# Substitutions in a minibinder against Immunity protein 26

The target was Immunity protein 26.

Target sequence: MKKIIVYPGEIFCIPLFMPKDDWDLKMKLSDEDLDKEFAFGRVIETSSSVLVEIFKKIGSAKTSIDEIVNSGILFSPLLIFWDGVVKKRWRIIGKTENYDKYKHSNYDKLKMIFGVGEDFRLRHFSTKKETPITREEFNGYQFSIVWFPIDLENRILKAIE

Starting binder sequence: MTLEEKIRKEFDEFLKEKGGKPSMNEVMFFIFELTQKFSKEEKLEYRKDFDKYRGIVWDKYLK

The two are predicted to dock like this:
Amino acid sequence: MKKIIVYPGEIFCIPLFMPKDDWDLKMKLSDEDLDKEFAFGRVIETSSSVLVEIFKKIGSAKTSIDEIVNSGILFSPLLIFWDGVVKKRWRIIGKTENYDKYKHSNYDKLKMIFGVGEDFRLRHFSTKKETPITREEFNGYQFSIVWFPIDLENRILKAIE
Amino acid sequence: MTLEEKIRKEFDEFLKEKGGKPSMNEVMFFIFELTQKFSKEEKLEYRKDFDKYRGIVWDKYLK
């Protein structure tokens, strides 16, 4: 399988209009779709999965990069599979110039819940330190799960209702 | 059987087969594989109340 190279700072559009039962990602974006409604994300870093942030701005694929990034994040950063872009359901539409994850994405503040069973830990991404976390604290952080494209679309749709 | 009951039953069986507690990514793959087997009507119902149905799995896992 050919890997599509995704770079930190790249911005992509996520369709909010795809059929609800399209779990196999059969629908692809066409140029005619670009005037429809999208959410937007930015790549923060890549590894075995892709760390992204999702912005509050909803608009066409022609929405300016500045409007997108200045809208703020919809929820804290999360991990995704690349399948949306690889299968051309999602599209890269631009990038943040001179992207610096510390300056542009508050990487110093990024924390996620890692672990299994009853041994959950809060991982600070910039230092790679892990500290204990209680169940009462879970509401403040994302879990380190990797989202499939359709699940992320559904999550975004629920968040903007 | 409701979709809620189906998800609860399937996840309980998955946990028993693991013998120990699965990783969070294993749970994500369980959810993905289970939803791939849903009928069209079940997929539409799942998406209609997405947080509820995913919560059945994650609330149990986190307890």

Nothing here was measured; every structure and every effect on binding is a computed prediction.

## Trial 1: Phe32Tyr and Asp51Asn

Put simply, Phe32Tyr with Asp51Asn was predicted to make the binder stick more tightly, and this variant became the current lead. In the binder's second helix, Tyr32 lay against the target's Phe148, as phenylalanine had. In the fourth helix, Asn51 only grazed the target's Lys158, like the aspartate before it. The pair added a hydroxyl and removed a negative charge, but the unchanged contacts did not explain the gain.

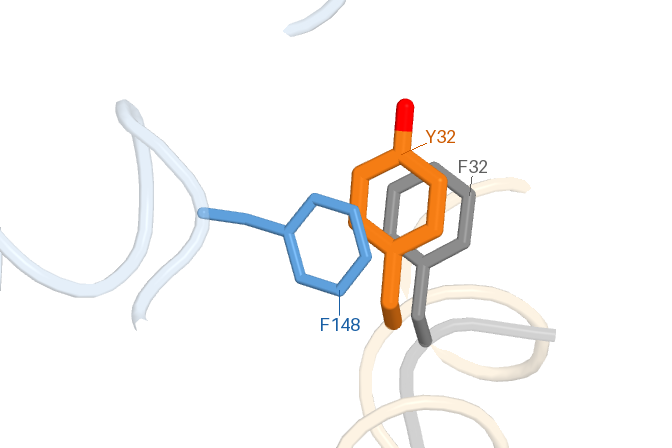
Phe32Tyr beside the target's Phe148, with the old side chain gray, the new one orange and target residues blue. In every panel, a dashed line is a polar contact in that particular model; the text follows the consensus of the predictions, so the two can differ.

## Trial 2: Lys21Arg and Phe50Tyr

For Lys21Arg with Phe50Tyr, the model expected binding to fall, so neither was kept. In a binder loop, Arg21 retained contact with the target's Gly117, hydrogen-bonded to its backbone and reached Glu118, while remaining near the like-charged Arg135. Binder Tyr50 gained a hydrogen bond to the backbone of the target's Asp151 but lost phenylalanine's contact with Trp147. That aromatic packing may have been worth more than the new bonds.

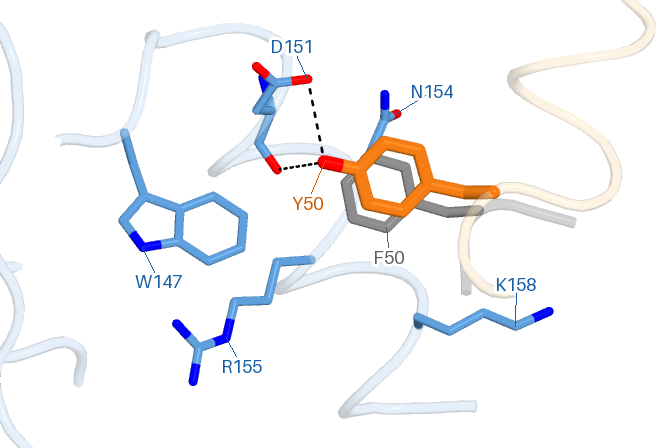
Phe50Tyr with the target's Trp147, Asp151, Asn154, Arg155 and Lys158.

## Trial 3: Lys21His and Met28Tyr

Predicted binding to the target, given Lys21His and Met28Tyr, dropped sharply. The variant could not be placed reliably, leaving its contacts unknown. In the current lead, Lys21 touched the target's Gly117, and Met28, in the second helix, rested on the target's Ile145 and Phe148. A rigid ring may have fitted poorly where flexible methionine had served.

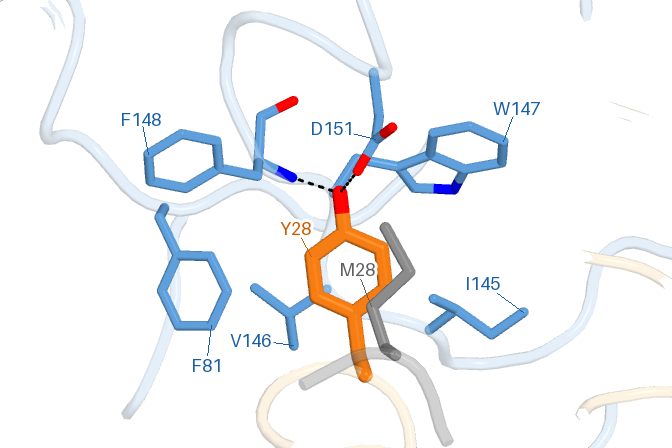
Met28Tyr among target residues including Ile145, Trp147 and Phe148.

## Trial 4: Lys21Gln and Met28Tyr

Lys21Gln with Met28Tyr was predicted to make the binder stick far less tightly, again without a dependable pose. Exchanging histidine for glutamine at binder position 21 brought no rescue. Suspicion fell on the shared Tyr28, although both variants had also given up Lys21.

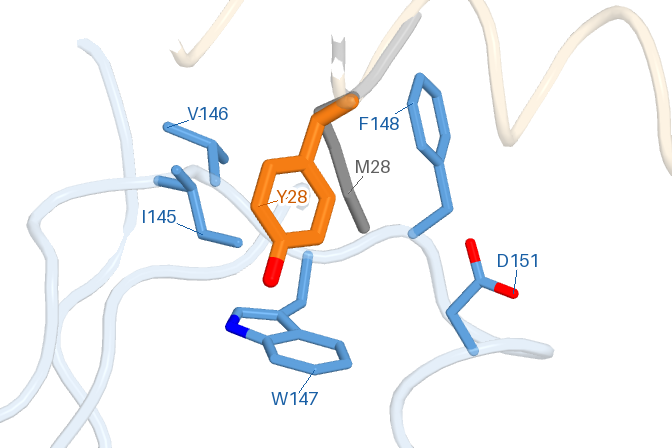
Met28Tyr, overlaid on the earlier design's pose, near the target's Ile145, Trp147 and Phe148.

## Trial 5: Gln36His and Asn51Met

For Gln36His with Asn51Met, the model expected binding to fall steeply, and it settled on no clear arrangement. Both binder positions had been peripheral: Gln36 brushed the target's Leu25, and Asn51 its Lys158. Such light contacts did not account for so large a loss.

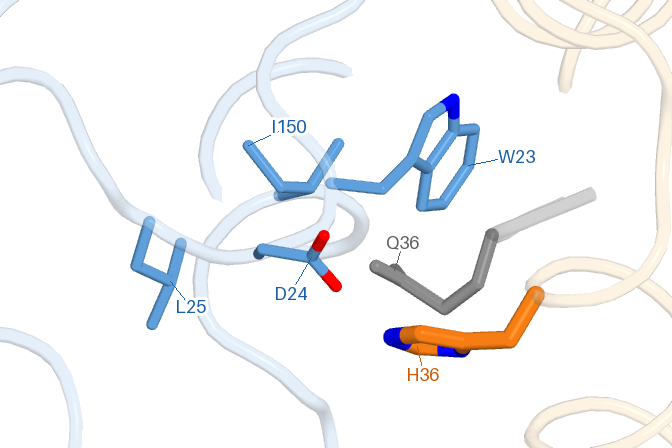
Gln36His near the target's Trp23, Asp24, Leu25 and Ile150.

## Trial 6: Tyr32Arg and Phe50Tyr

Computed binding, given Tyr32Arg and Phe50Tyr, dropped a long way, and the pose became uncertain. Arginine replaced the binder ring that had met the target's Phe148 with a flexible, charged chain. Since a variant carrying Tyr50 had still docked in trial 2, Arg32 was the likelier cause of the extra damage.

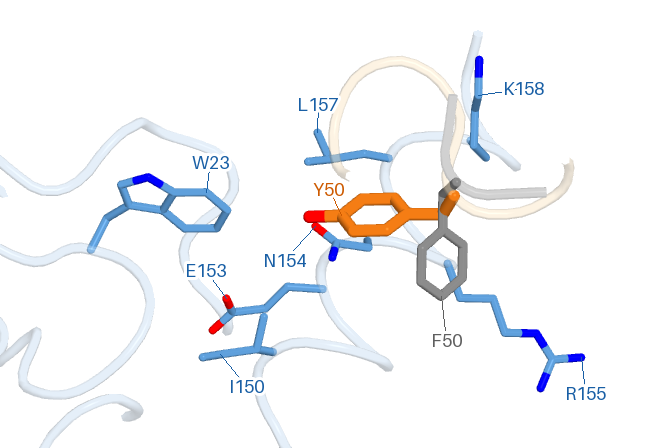
Phe50Tyr, overlaid on the earlier design's pose, with target residues including Asn154, Arg155 and Lys158.

## Trial 7: Phe50Met and Leu62Val

Put simply, Phe50Met with Leu62Val was predicted to loosen the binder's hold greatly. No trustworthy complex emerged. In the binder's fourth helix, Phe50 had lain against the target's Trp147, Asp151, Asn154 and Arg155, while Leu62 had covered Phe120 and Phe143. Both replacements were hydrophobic, but methionine lacks a flat face and valine has less reach, so either could have left a patch poorly filled.

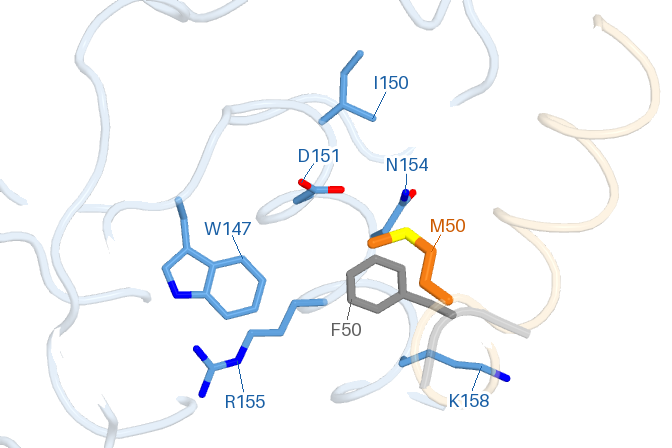
Phe50Met, overlaid on the earlier design's pose, near the target's Trp147, Asp151, Asn154 and Arg155.

## Trial 8: Lys21Gln and Phe29Val

For Lys21Gln with Phe29Val, the model expected much weaker binding and could not position the binder with confidence. Phe29, in the binder's second helix, had joined the target's Phe81 and Phe148 in an aromatic cluster. Valine was probably too small to do so, and its branching suits helices poorly. The share due to Gln21 remained unknown.

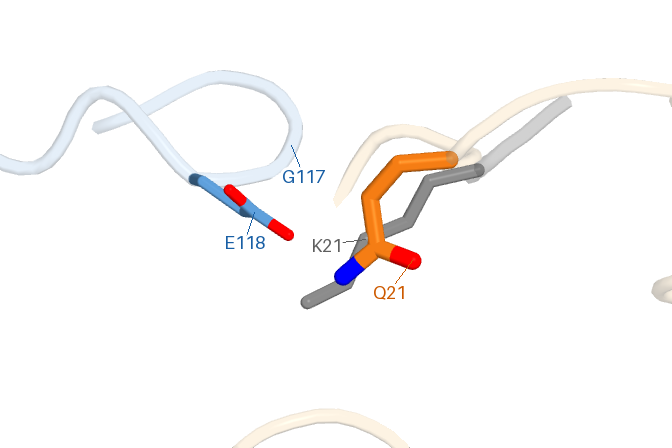
Lys21Gln beside the target's Gly117 and Glu118.

## Trial 9: Phe29Leu and Arg47Ala

Predicted binding, given Phe29Leu and Arg47Ala, fell heavily, with no reliable pose. Leucine removed the ring at binder position 29. Alanine removed most of a busy side chain in the third helix: Arg47 had lain along the target's Trp23 and Leu157, hydrogen-bonded to Asn154 and formed a salt bridge with Glu153, despite the nearby positive Arg89. Either loss could have been responsible.

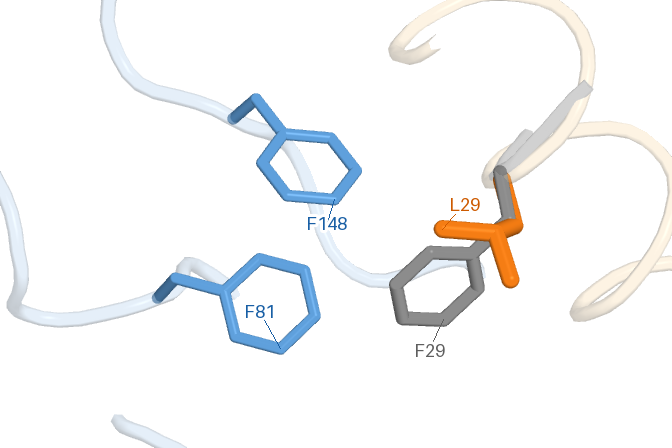
Phe29Leu, overlaid on the earlier design's pose, with the target's Phe81 and Phe148.

## Trial 10: Tyr32Trp and Lys43Asn

Tyr32Trp with Lys43Asn was expected to make the binder stick much less tightly, and its placement was unresolved. Tryptophan kept binder position 32 aromatic but may have been too bulky beside the target's Phe148. In the third helix, asparagine lacked the long carbon chain that Lys43 had laid against the target's Trp23.

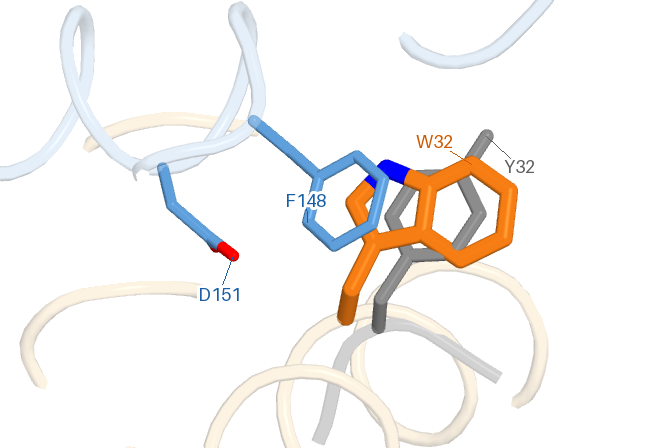
Tyr32Trp, overlaid on the earlier design's pose, near the target's Phe148 and Asp151.

## Trial 11: Lys21Glu and Arg54Val

For Lys21Glu with Arg54Val, the model expected a large fall in binding and offered no convincing pose. Glu21 might have relieved repulsion from the target's Arg135, but it brought negative charge toward the target's Glu118. In the binder's fourth helix, valine could not reproduce Arg54's salt bridge to the target's Asp151, and probably offered less surface to Trp147.

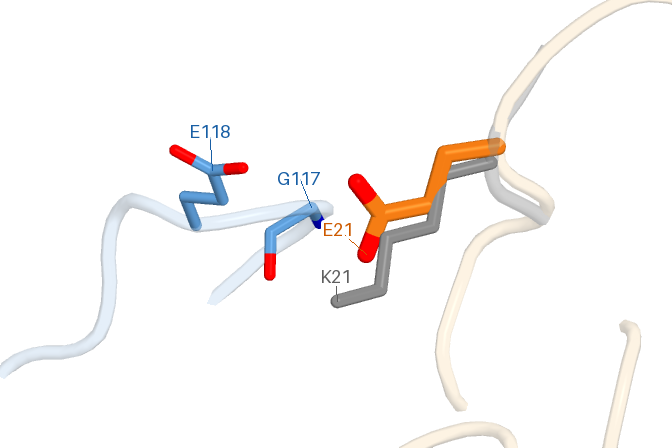
Lys21Glu, overlaid on the earlier design's pose, beside the target's Gly117 and Glu118.

## Trial 12: Lys21Glu and Tyr46Pro

Modelled binding, given Lys21Glu and Tyr46Pro, dropped steeply, and docking was again inconclusive. Binder Tyr46 had only skimmed the target's Asp151 and Asn154. Proline, however, cannot donate a backbone hydrogen bond and may have distorted the third helix. The repeated charge reversal at position 21 could also have contributed.

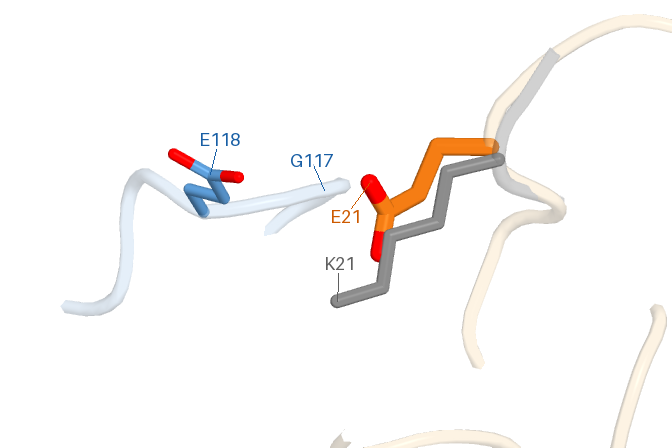
Lys21Glu in this variant, overlaid on the earlier design's pose, near the target's Gly117 and Glu118.

## Trial 13: Tyr32Phe and Lys48Phe

Put simply, Tyr32Phe with Lys48Phe was predicted to weaken the binder's grip severely, leaving no credible pose. The first substitution restored the starting residue opposite the target's Phe148, possibly undoing part of the earlier gain. Binder Lys48 had made a backbone hydrogen bond to the target's Lys158. Phenylalanine could in principle do likewise, so the contacts left the size of the loss unexplained.

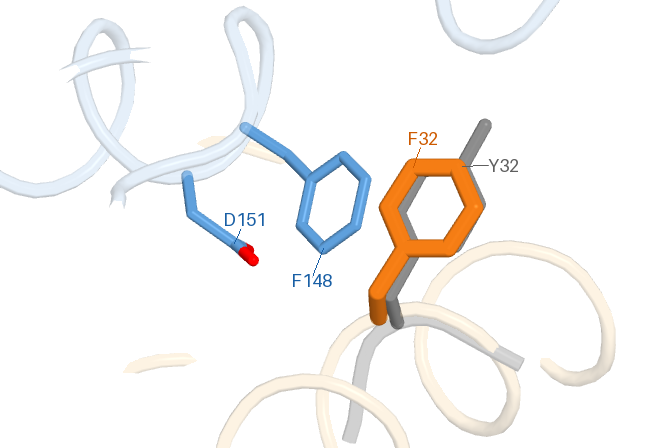
Tyr32Phe, overlaid on the earlier design's pose, with the target's Phe148 and Asp151.

## Trial 14: Arg54Phe and Lys63Gln

For Arg54Phe with Lys63Gln, the model expected binding to rise greatly, and this variant became the current lead, retaining Tyr32 and Asn51. Binder Phe54 gave up the salt bridge to the target's Asp151 but stayed against Trp147, plausibly a better partner for a ring than for arginine. The target's Asp151 now hydrogen-bonded to binder Tyr46.

At the binder's C-terminus, Gln63 made a backbone hydrogen bond to the target's Arg135, whereas Lys63 had held no stable contact in the previous lead. Removing a positive charge near that arginine may have helped. Neither substitution was tested alone, so the credit belonged to the pair.

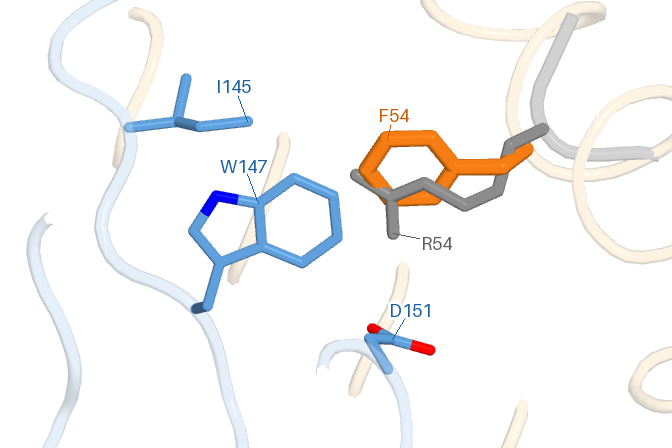
Arg54Phe with the target's Ile145, Trp147 and Asp151.

## Trial 15: Leu44Tyr and Tyr61Val

Predicted binding, given Leu44Tyr and Tyr61Val, dropped far below that of the current lead. In the binder's third helix, Leu44 had touched the target's Met18, whereas Tyr44 met Lys20 instead. In the fourth, Val61 lost tyrosine's hydrogen bond to the backbone of the target's Gly117 and found no lasting partner.

Elsewhere, binder Thr35 and Arg47 gained contacts with the target's Trp23 and Lys20, respectively. Binder Asn25 left the target's Val146, and Tyr46 lost its bond to Asp151, suggesting that the interface had shifted unfavorably.

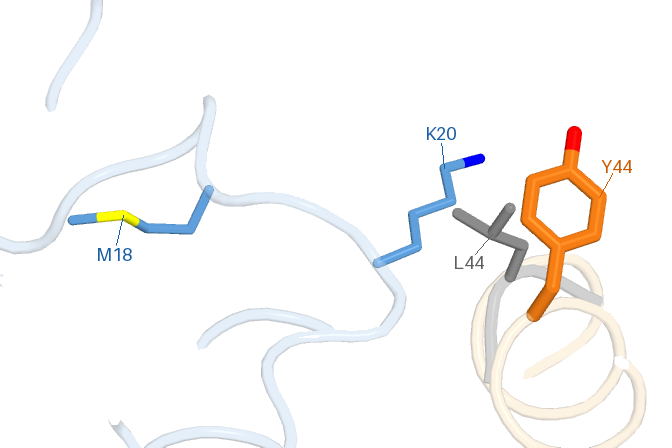
Leu44Tyr near the target's Met18 and Lys20.

## Trial 16: Arg47Ile and Tyr61Gly

Arg47Ile with Tyr61Gly was predicted to make the binder stick far less tightly, with no well-defined pose. Binder Arg47 had spanned the target's Met18, Trp23 and Leu157 and hydrogen-bonded to Asn154; isoleucine had neither that reach nor a polar tip. Glycine removed the side chain that had reached the target's Gly117 and may also have loosened the binder's helix.

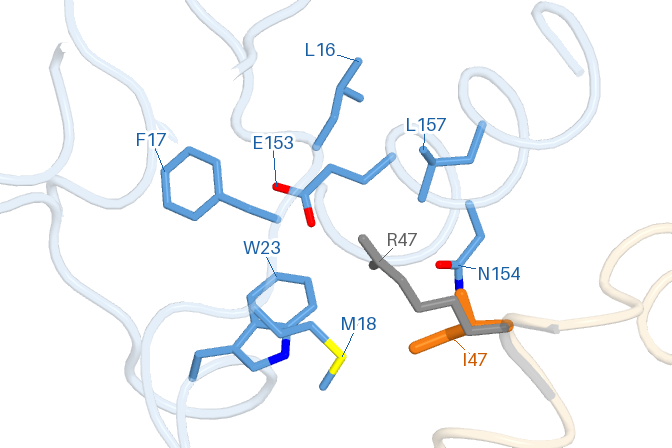
Arg47Ile, overlaid on the earlier design's pose, among target residues including Met18, Trp23, Asn154 and Leu157.

## Trial 17: Tyr32Arg and Phe54Glu

For Tyr32Arg with Phe54Glu, the model expected binding to fall sharply, and it found no secure placement. Charged side chains replaced the binder rings facing the target's Phe148 and Trp147. Glu54 may also have been repelled by the target's Asp151, with which arginine had once paired.

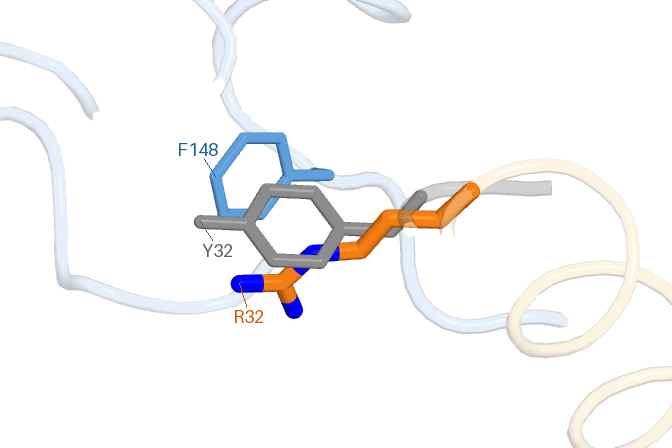
Tyr32Arg beside the target's Phe148.

## Trial 18: Lys21Leu and Phe29Tyr

Computed binding, given Lys21Leu and Phe29Tyr, stayed about level, and the current lead was retained. Binder Leu21 touched the target's Gly117 as lysine had, suggesting that this contact needed no positive charge. Tyr29 kept the contact with the target's Phe148 and added Phe81. Unlike valine and leucine earlier, it preserved the ring, although opposing effects of the two substitutions could not be excluded.

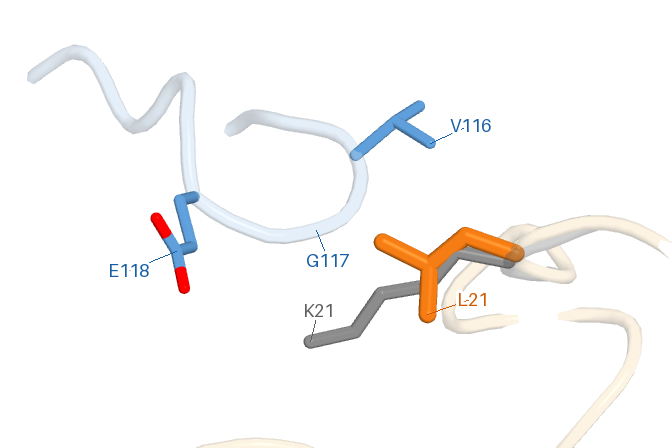
Lys21Leu with the target's Val116, Gly117 and Glu118.

## Trial 19: Pro22Ala and Glu41Lys

Put simply, Pro22Ala with Glu41Lys was predicted to make the binder stick much less tightly. In the binder's loop, Pro22 had grazed the target's Val116 and Gly117, while Ala22 grazed only Gly117. Neither residue at binder position 41 engaged the target steadily. Yet binder Lys21, Asn25 and Arg47 lost contact with the target's Gly117, Val146 and Leu157, respectively. The effect was probably indirect, through a looser loop or the charge reversal in the third helix.

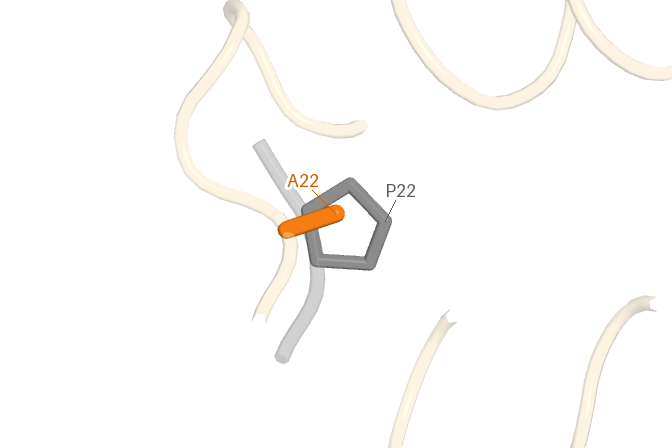
Pro22Ala, with no target residue close enough to be drawn.

## What the predictions favored

The best design came from trial 14 and carried Phe32Tyr, Asp51Asn, Arg54Phe and Lys63Gln. It had a confidently modelled interface and was predicted to bind far better than the starting binder.

Final binder sequence: MTLEEKIRKEFDEFLKEKGGKPSMNEVMFFIYELTQKFSKEEKLEYRKDFNKYFGIVWDKYLQ

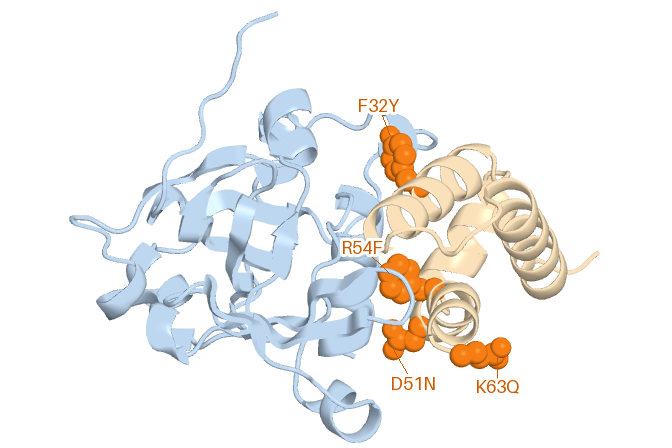
The whole final complex, with the target pale blue, the binder pale orange and side chains that differ from the start shown as orange spheres.

Because substitutions came in pairs, preferences at single positions remained inferences. The predictions favored aromatic side chains against the target's Trp147 and Phe148: phenylalanine at binder positions 50 and 54, tyrosine at 32, and phenylalanine or tyrosine at 29. Binder Met24, Met28, Trp58 and Leu62 supplied further hydrophobic cover over the target's Phe114, Phe120, Phe143 and Ile145, although positions 24 and 58 were never varied.

Around that core, the favored design used side chains combining reach with a polar tip. Binder Arg47 bonded to the target's Asn154, Tyr46 to Asp151 and Tyr61 to the Gly117 backbone, while Lys43 paired with Asp24. Neutral amides served at binder positions 51 and 63, near the target's positive Lys158 and Arg135.

The predictions disfavored variants that shortened the binder's packing side chains, put tyrosine at 28, arginine or tryptophan at 32, or glutamate at 21 or 54, placed proline or glycine in a helix, or changed Pro22 and Glu41 together. Overall, they favored well-fitted rings on the target's aromatic surface, presented by an undisturbed helical scaffold.